# Nanobody substitutions against a Muribaculum intestinale glycoside hydrolase family 20 protein

The target was the glycoside hydrolase family 20 zincin-like fold domain-containing protein of Muribaculum intestinale.

Target sequence: MQGQITLVRDGKPQSRIVVNSDSPVDRRAADLLQDFVGRISDAKLPVVESKKLKKGDVVIGQGSTEGLTEDGFRLADGDGILYISSGGDKGTFNGVVQLLEDYLGVQYYAADAEDESLQFIVYNHF

Starting nanobody, numbered sequentially: QVQLVESGGGLVQVGGSLRLSCVVSGSISDLNLIGWYRQAPGKRREMVADILVLNLEFYAGSVKGRFTISRDNAKKTSYLQMNNVKPEDTGVYYCRLYTVYDYWGQGTQVTVSS

Backbone model:
């Protein structure tokens, strides 16, 4: 079952961006998400450290990595919390890029019949 | 070993047009998020335009409707088309490739004269 996370409603933040790691990539991913959500919605999602997660949180650098390659990432909903996890140390940035494209209503993958190159993405749409 | 090289800067009259190019070389697969920034003398570097995967475009309010960002992944090149330029568009223009690492070009000077 696929869940949906509301980032902004009526110009007001509905989510926190949670980064509990020291990963520079996770911090850059958080900054990217905050920046582009701000450009789109004029709302600034707070970036926080919190071991107590809440519904609406977007958690970068935590969540299941089962089956991911080193370059892979996962966007997964668990009880109203969106987890962006990586098989290695780089996938959370790419996961945020994918989230931004999905938020804007754009589904992204190579659709050209001659271009068989796809980033391997493992989704759990709950 | 990623390098960004801007070109196409120079002197342009108010109301004129100029096209900037940014060629990206090195070990990269594509230009997923590439953009243009500028810095006028005595001011902070500011975003001008960004282009995201699938050509989603973002512009600073001061350039919206006048500038157009584009990307050619085959040539690994981004372009900034500057139309109807104003004196406040004067500055050094930098391209930026935003990946897990932040890559910047050396900049190209644009000077708008009356």
């Amino acid at each position: 079952m696929q869940g949906q996370i509301t980032l902004v409603r009526d110009g007001k933040p509905q989510s926190r961006i949670v980064v509990n790691s020291d990963s520079p990539v996770d911090r850059r991913a958080a900054d990217l998400l905050q920046d582009f959500v701000g450009r789109i919605s004029d709302a600034k999602l707070p970036v926080v450290e919190s071991k107590k997660l809440k519904k609406g949180d977007v958690v970068i650098g935590q969540g299941s990595t089962e089956g991911l390659t080193e370059d892979g990432f996962r966007l997964a909903d668990g009880d109203g919390i969106l987890y962006i996890s990586s098989g290695g140390d780089k996938g959370t940035f790419n996961g945020v890029v994918q989230l931004l494209e999905d938020y804007l209503g754009v589904q992204y993958y190579a659709a050209d019949a001659e271009d068989e190159s796809l980033q391997f993405i493992v989704y759990n749409h709950f | 070993q990623v390098q960004l090289v801007e070109s196409g800067g120079g002197l342009v009259q108010v109301g004129g047009s100029l096209r900037l190019s940014c060629v990206v070389s090195g070990s990269i697969s594509d230009l997923n998020l590439i953009g243009w920034y500028r810095q006028a003398p005595g001011k902070r570097r500011e975003m001008v335009a960004d282009i995201l995967v699938l050509n989603l475009e973002f512009y600073a309010g001061s350039v919206k409707g006048r500038f157009t960002i584009s990307r050619d992944n085959a040539k690994k090149t981004s372009y900034l088309q500057m139309n109807n330029v104003k004196p406040e568009d004067t500055g050094v223009y930098y391209c930026r490739l935003y990946t897990v690492y932040d890559y910047w070009g050396q900049g190209t000077q644009v000077t708008v004269s009356s």

All structures and outcomes here were predicted, and none came from binding measurements.

## 1. Asp50Ser/Phe58Tyr

With Asp50Ser/Phe58Tyr in CDR2, the design ranked far lower than the starting sequence. Asp50 had formed a salt bridge with target Arg39, while Phe58 lay against target Phe36, Arg39 and Ile40. The variant could not be placed reliably, so the lost charge and the added hydroxyl both remained suspects.

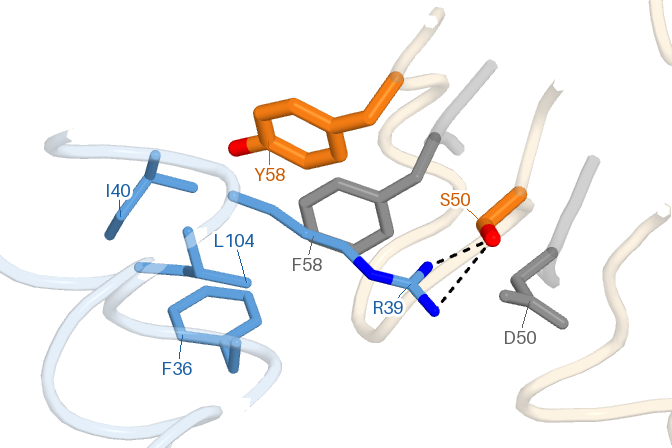
Asp50Ser/Phe58Tyr near target Phe36, Arg39 and Ile40, with old side chains gray, new ones orange and target residues blue. Each close-up shows one of several predicted models, with close polar atoms joined by dashes; the text goes by what most predictions agree on, which may be fewer bonds.

## 2. Leu54Phe

Leu54Phe scored about level with the parent sequence. In CDR2, Leu54 had made no lasting target contact. The new ring rested on target Glu101, but a nonpolar group probably had little to offer this acidic residue.

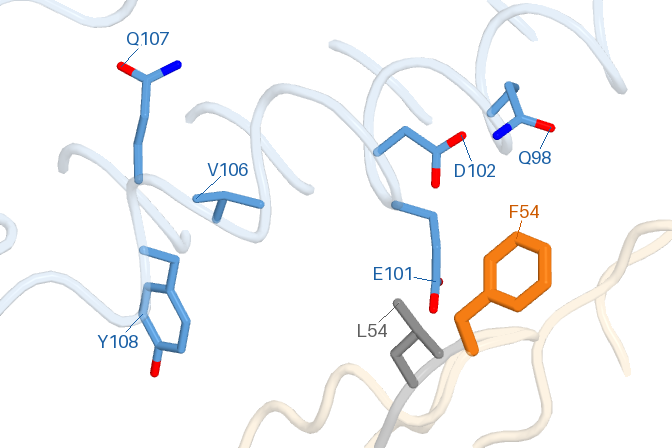
Leu54Phe beside target Gln98, Glu101 and Asp102.

## 3. Leu54Val/Asp102His

The Leu54Val/Asp102His design ranked lower than the parent sequence. No dependable binding pose emerged. The binder's Asp102, in CDR3, had formed a salt bridge with target Arg28, whereas Leu54 had been uninvolved. Losing that charge was the likelier cause, though neither substitution was tested alone.

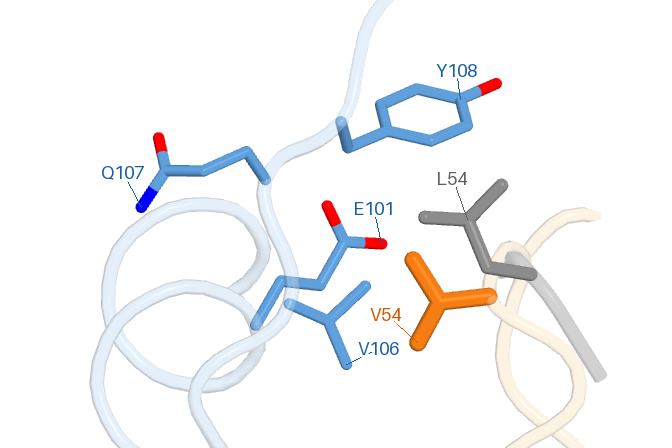
Leu54Val, laid onto the earlier pose, near target Glu101 and Tyr108.

## 4. Leu31Phe/Leu54Lys

Leu31Phe/Leu54Lys scored above the parent sequence and replaced it. Neither leucine had held a steady contact, nor did the new Phe31 in CDR1. Lys54 lay along target Glu101, made a backbone hydrogen bond with it and formed a salt bridge with target Asp102. Nearby, binder Leu52 gained packing on Glu101, and Val53 traded its packing there for a backbone hydrogen bond. A positive charge plausibly suited this acidic patch, although the pairing left the credit undivided.

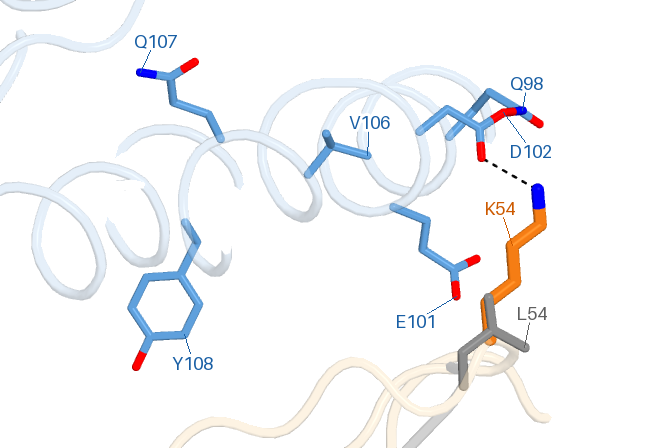
Leu54Lys beside target Glu101 and Asp102.

## 5. Leu33Phe

Leu33Phe left the ranking essentially unchanged. In CDR1, Leu33 had touched target Phe36, and phenylalanine reached Leu32 and Val97 as well. The wider hydrophobic contact brought no evident benefit, and leucine stayed.

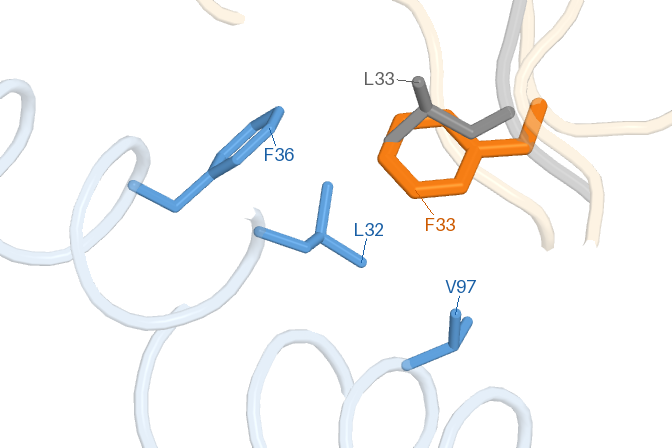
Leu33Phe among target Leu32, Phe36 and Val97.

## 6. Lys54Arg

The Lys54Arg design ranked alongside the parent sequence. Arginine reproduced the packing and backbone hydrogen bond with target Glu101 and the salt bridge with target Asp102. Either long, positive side chain appeared to serve, and lysine was retained.

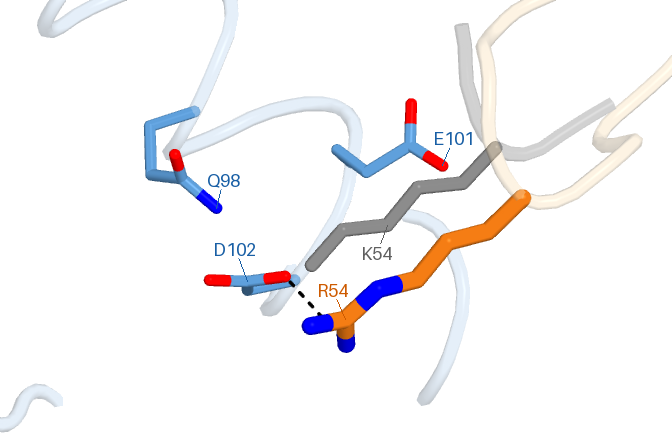
Lys54Arg facing target Glu101 and Asp102.

## 7. Phe58Ala

Phe58Ala scored below the parent sequence. The ring had nestled among target Phe36, Arg39, Ile40 and Tyr108, whereas alanine only grazed Arg39. Binder Glu57 also lost its backbone hydrogen bond to target Tyr109. A methyl group was probably too small to cover this largely hydrophobic patch.

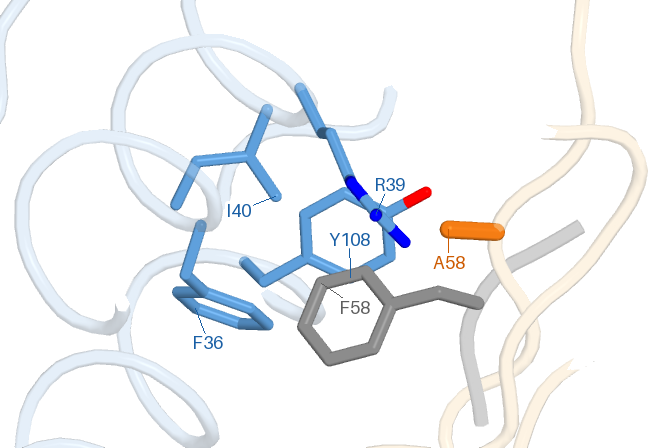
Phe58Ala near target Phe36, Arg39, Ile40 and Tyr108.

## 8. Lys54His/Thr99Val

Together, Lys54His/Thr99Val ranked lower than the parent sequence. His54 kept the contacts with target Glu101 but lost the salt bridge to target Asp102, as expected of a shorter, mostly neutral residue. In CDR3, Val99 preserved the backbone hydrogen bond to target Arg28, while neighboring Val100 slipped off target Phe93. Either loss could have mattered.

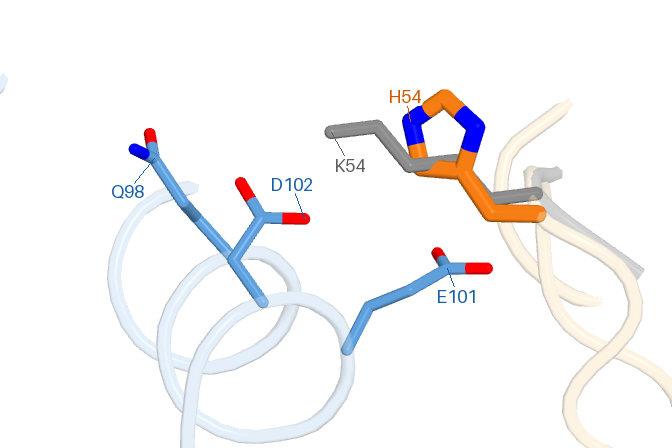
Lys54His beside target Glu101 and Asp102.

## 9. Thr99Ser

Thr99Ser scored much the same as the parent sequence and was not kept. Serine, like threonine, made a backbone hydrogen bond with target Arg28, suggesting that threonine's methyl group contributed little.

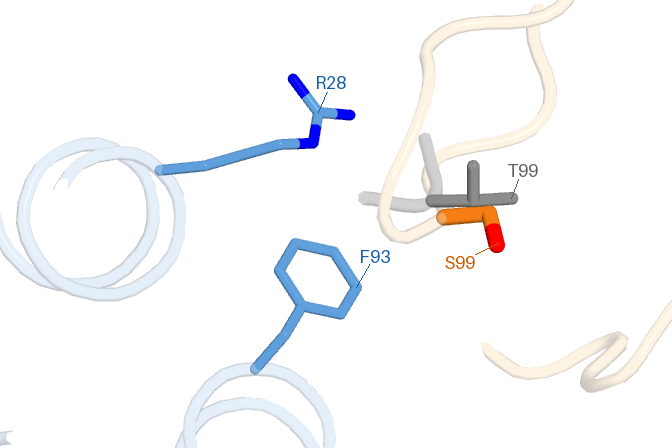
Thr99Ser near target Arg28 and Phe93.

## 10. Phe58His

With Phe58His, the design ranked lower than the parent sequence. Histidine still leaned on target Arg39 but gave up Phe36, Ile40 and Tyr108, and the backbone hydrogen bond from binder Glu57 to target Tyr109 disappeared. A smaller, polar ring seemed a poor match for this patch.

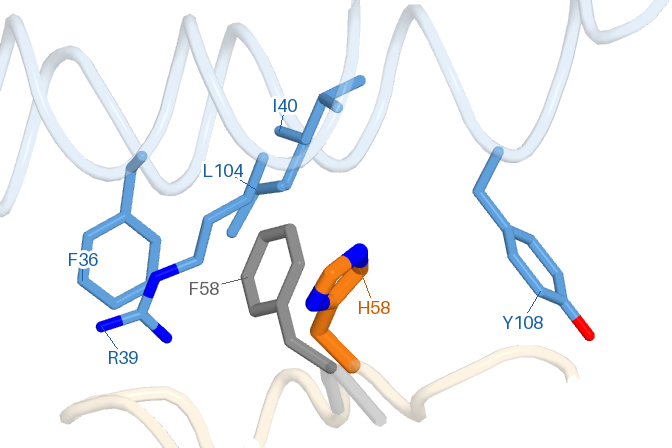
Phe58His near target Phe36, Arg39, Ile40 and Tyr108.

## 11. Leu52Tyr

Leu52Tyr, in CDR2, roughly tied with the parent sequence. Leucine had packed against target Leu100 and Glu101. In a shifted pose, tyrosine met target Leu32, Phe36 and Arg39 and hydrogen-bonded to Asp35, while binder Leu33 and Asp50 came away from Phe36. Gains and losses may have cancelled, and leucine remained.

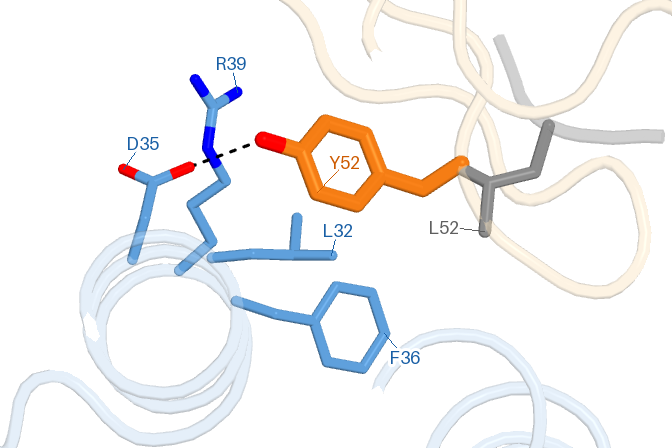
Leu52Tyr near target Leu32, Asp35, Phe36 and Arg39, with the old binder laid onto the new pose.

## 12. Leu52Glu/Phe58Trp

The Leu52Glu/Phe58Trp design scored below the parent sequence. The pose moved, and position 52 left target Leu100 and Glu101. Glutamate formed a salt bridge with target Arg39 but sat near the similarly charged Asp35. Trp58 kept target Arg39 and Ile40 while losing Phe36 and Tyr108. Repulsion, an oversized ring or both might have been responsible.

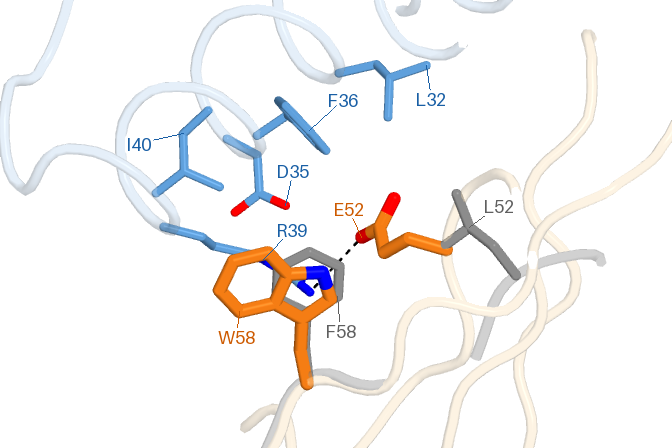
Leu52Glu/Phe58Trp near target Asp35, Phe36, Arg39 and Ile40, with the old binder laid onto the new pose.

## 13. Leu33Val

Leu33Val ranked far higher than the parent sequence and was carried forward. Leucine had packed on target Phe36, whereas valine merely brushed Leu32 and Phe36. The gain in contact came at binder Phe31, which now settled against target Phe73, Asn94 and Val97. A shorter side chain at 33 probably let CDR1 seat this ring in a way that leucine and phenylalanine had not.

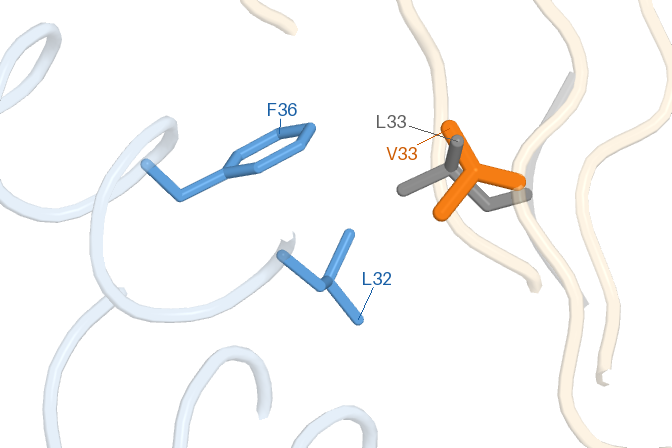
Leu33Val beside target Leu32 and Phe36.

## 14. Phe58Pro/Tyr101Val

Phe58Pro/Tyr101Val scored far below the parent sequence. Proline retained target Phe36 and Arg39 but not Ile40 or Tyr108, and may have strained the binder's backbone. In CDR3, Tyr101 had only skimmed target Arg28 and Lys90, and valine skimmed Arg28 alone. Earlier results cast suspicion on position 58, though a structural role for Tyr101 was not excluded.

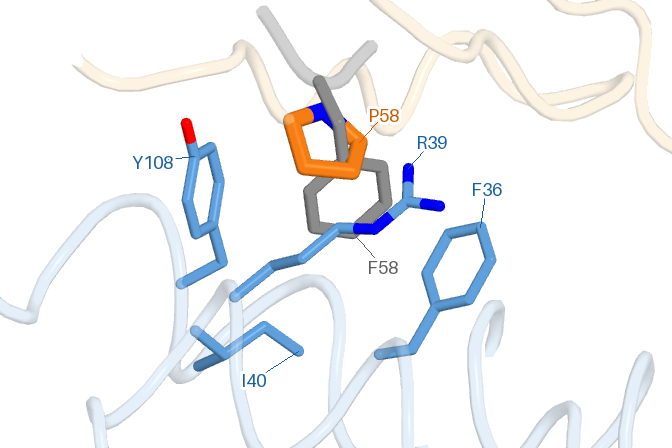
Phe58Pro near target Phe36, Arg39, Ile40 and Tyr108.

## 15. Phe58Gly/Val100Phe

The design carrying Phe58Gly/Val100Phe ranked lower than the parent sequence. Glycine gave up all the ring's packing, and new backbone hydrogen bonds from CDR2 to target Tyr108 and Tyr109 apparently did not compensate. In CDR3, Phe100 kept valine's contacts with target Val25, Arg28 and Lys90 but lost Phe93. The two effects could not be separated.

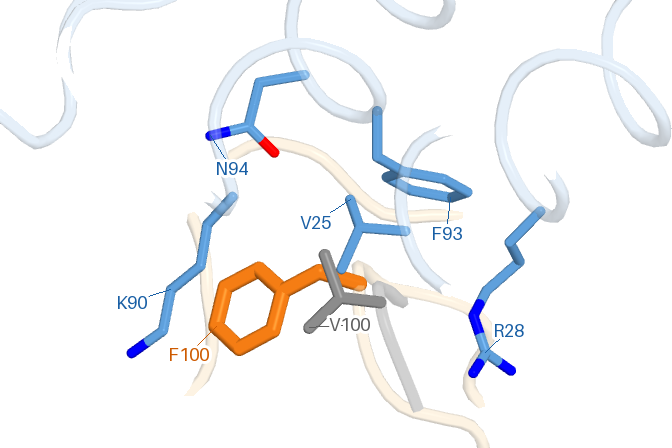
Val100Phe near target Val25, Arg28, Lys90 and Phe93.

## 16. Val100Ile

Val100Ile scored on a par with the parent sequence. Both residues packed against target Val25, Lys90 and Phe93 and made a backbone hydrogen bond with Arg28. The site seemed to tolerate the extra carbon without rewarding it, and valine stayed.

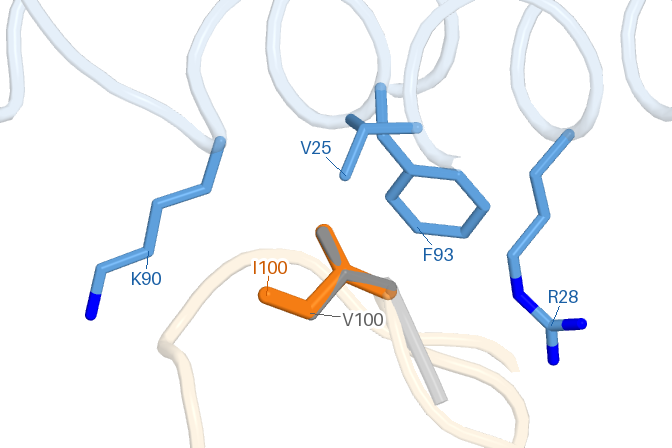
Val100Ile among target Val25, Arg28, Lys90 and Phe93.

## 17. Tyr98Leu

Tyr98Leu ranked higher and became the parent sequence. This CDR3 tyrosine had lain against target Leu32 and Phe93. Leucine kept Phe93 and exchanged Leu32 for Arg28. A compact aliphatic group may have fitted better beside the arginine's hydrocarbon stem, though the contacts alone did not settle the reason.

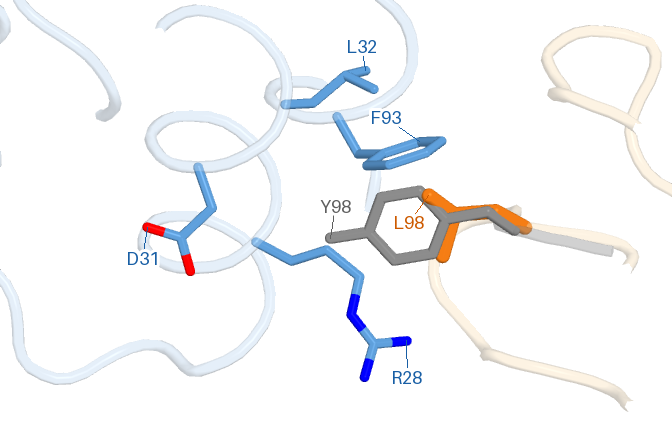
Tyr98Leu near target Arg28, Leu32 and Phe93.

## 18. Phe31Leu

The reversion Phe31Leu scored below the parent sequence. Leucine still met target Phe73, Asn94 and Val97 but no longer reached His125. This single substitution showed that Phe31 contributed in the current background, probably because its broad ring filled the site more fully.

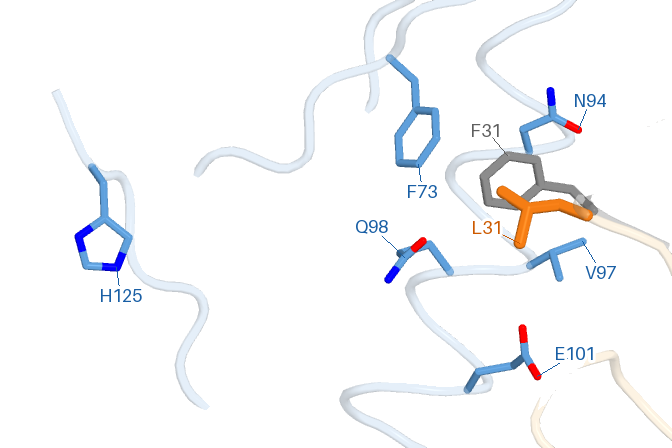
Phe31Leu among target Phe73, Asn94, Val97 and His125.

## 19. Val53Arg

Val53Arg, in CDR2, made little difference to the ranking and was not adopted. Arginine kept the backbone hydrogen bond to target Glu101 but formed no salt bridge. Binder Lys54 lost its own hydrogen bond to Glu101, and Phe31 and Leu98 each lost some packing, without evident cost.

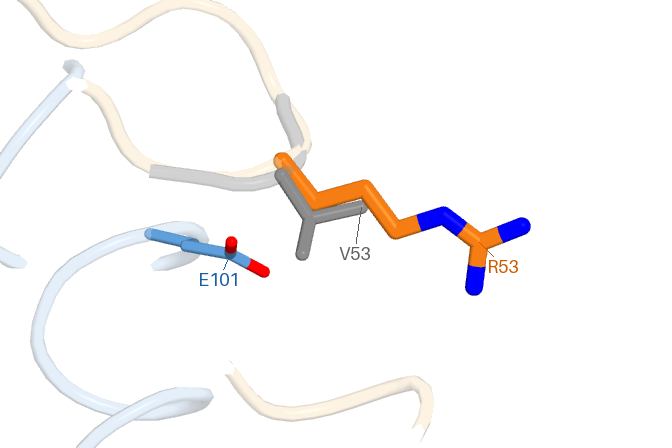
Val53Arg beside target Glu101.

## Final design and target preferences

The best design came from design 17 and carried Leu31Phe/Leu33Val/Leu54Lys/Tyr98Leu. It ranked far higher than the starting nanobody, with a confidently predicted interface.

Final sequence: QVQLVESGGGLVQVGGSLRLSCVVSGSISDFNVIGWYRQAPGKRREMVADILVKNLEFYAGSVKGRFTISRDNAKKTSYLQMNNVKPEDTGVYYCRLLTVYDYWGQGTQVTVSS

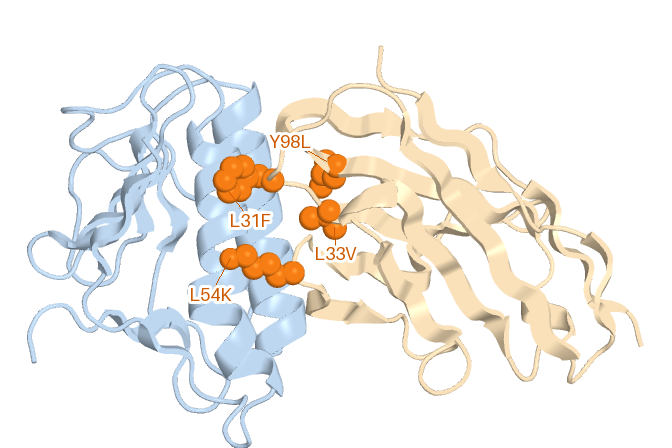
The final complex, with the target pale blue, the binder pale orange and side chains differing from the start as orange spheres.

In CDR1, the predictions favored phenylalanine at binder position 31, against target Phe73, Asn94, Val97 and His125, together with a small valine at 33. In CDR3, they favored leucine at 98 and either valine or isoleucine at 100, covering the area around target Arg28 and Phe93.

In CDR2, they favored Phe58 against target Phe36, Arg39, Ile40 and Tyr108, and lysine or arginine at 54 facing target Glu101 and Asp102. Leu52 and backbone hydrogen bonds at 53 and 57 supported that surface, and Asp50 paired with target Arg39.

The clearest thing to avoid was replacing Phe58: every design that did so ranked lower, although only alanine and histidine were tested alone. Removing the binder's charge at 50, 54 or 102 also accompanied lower rankings, always alongside another substitution. Added bulk at 33, 52 or 100 brought no predicted gain.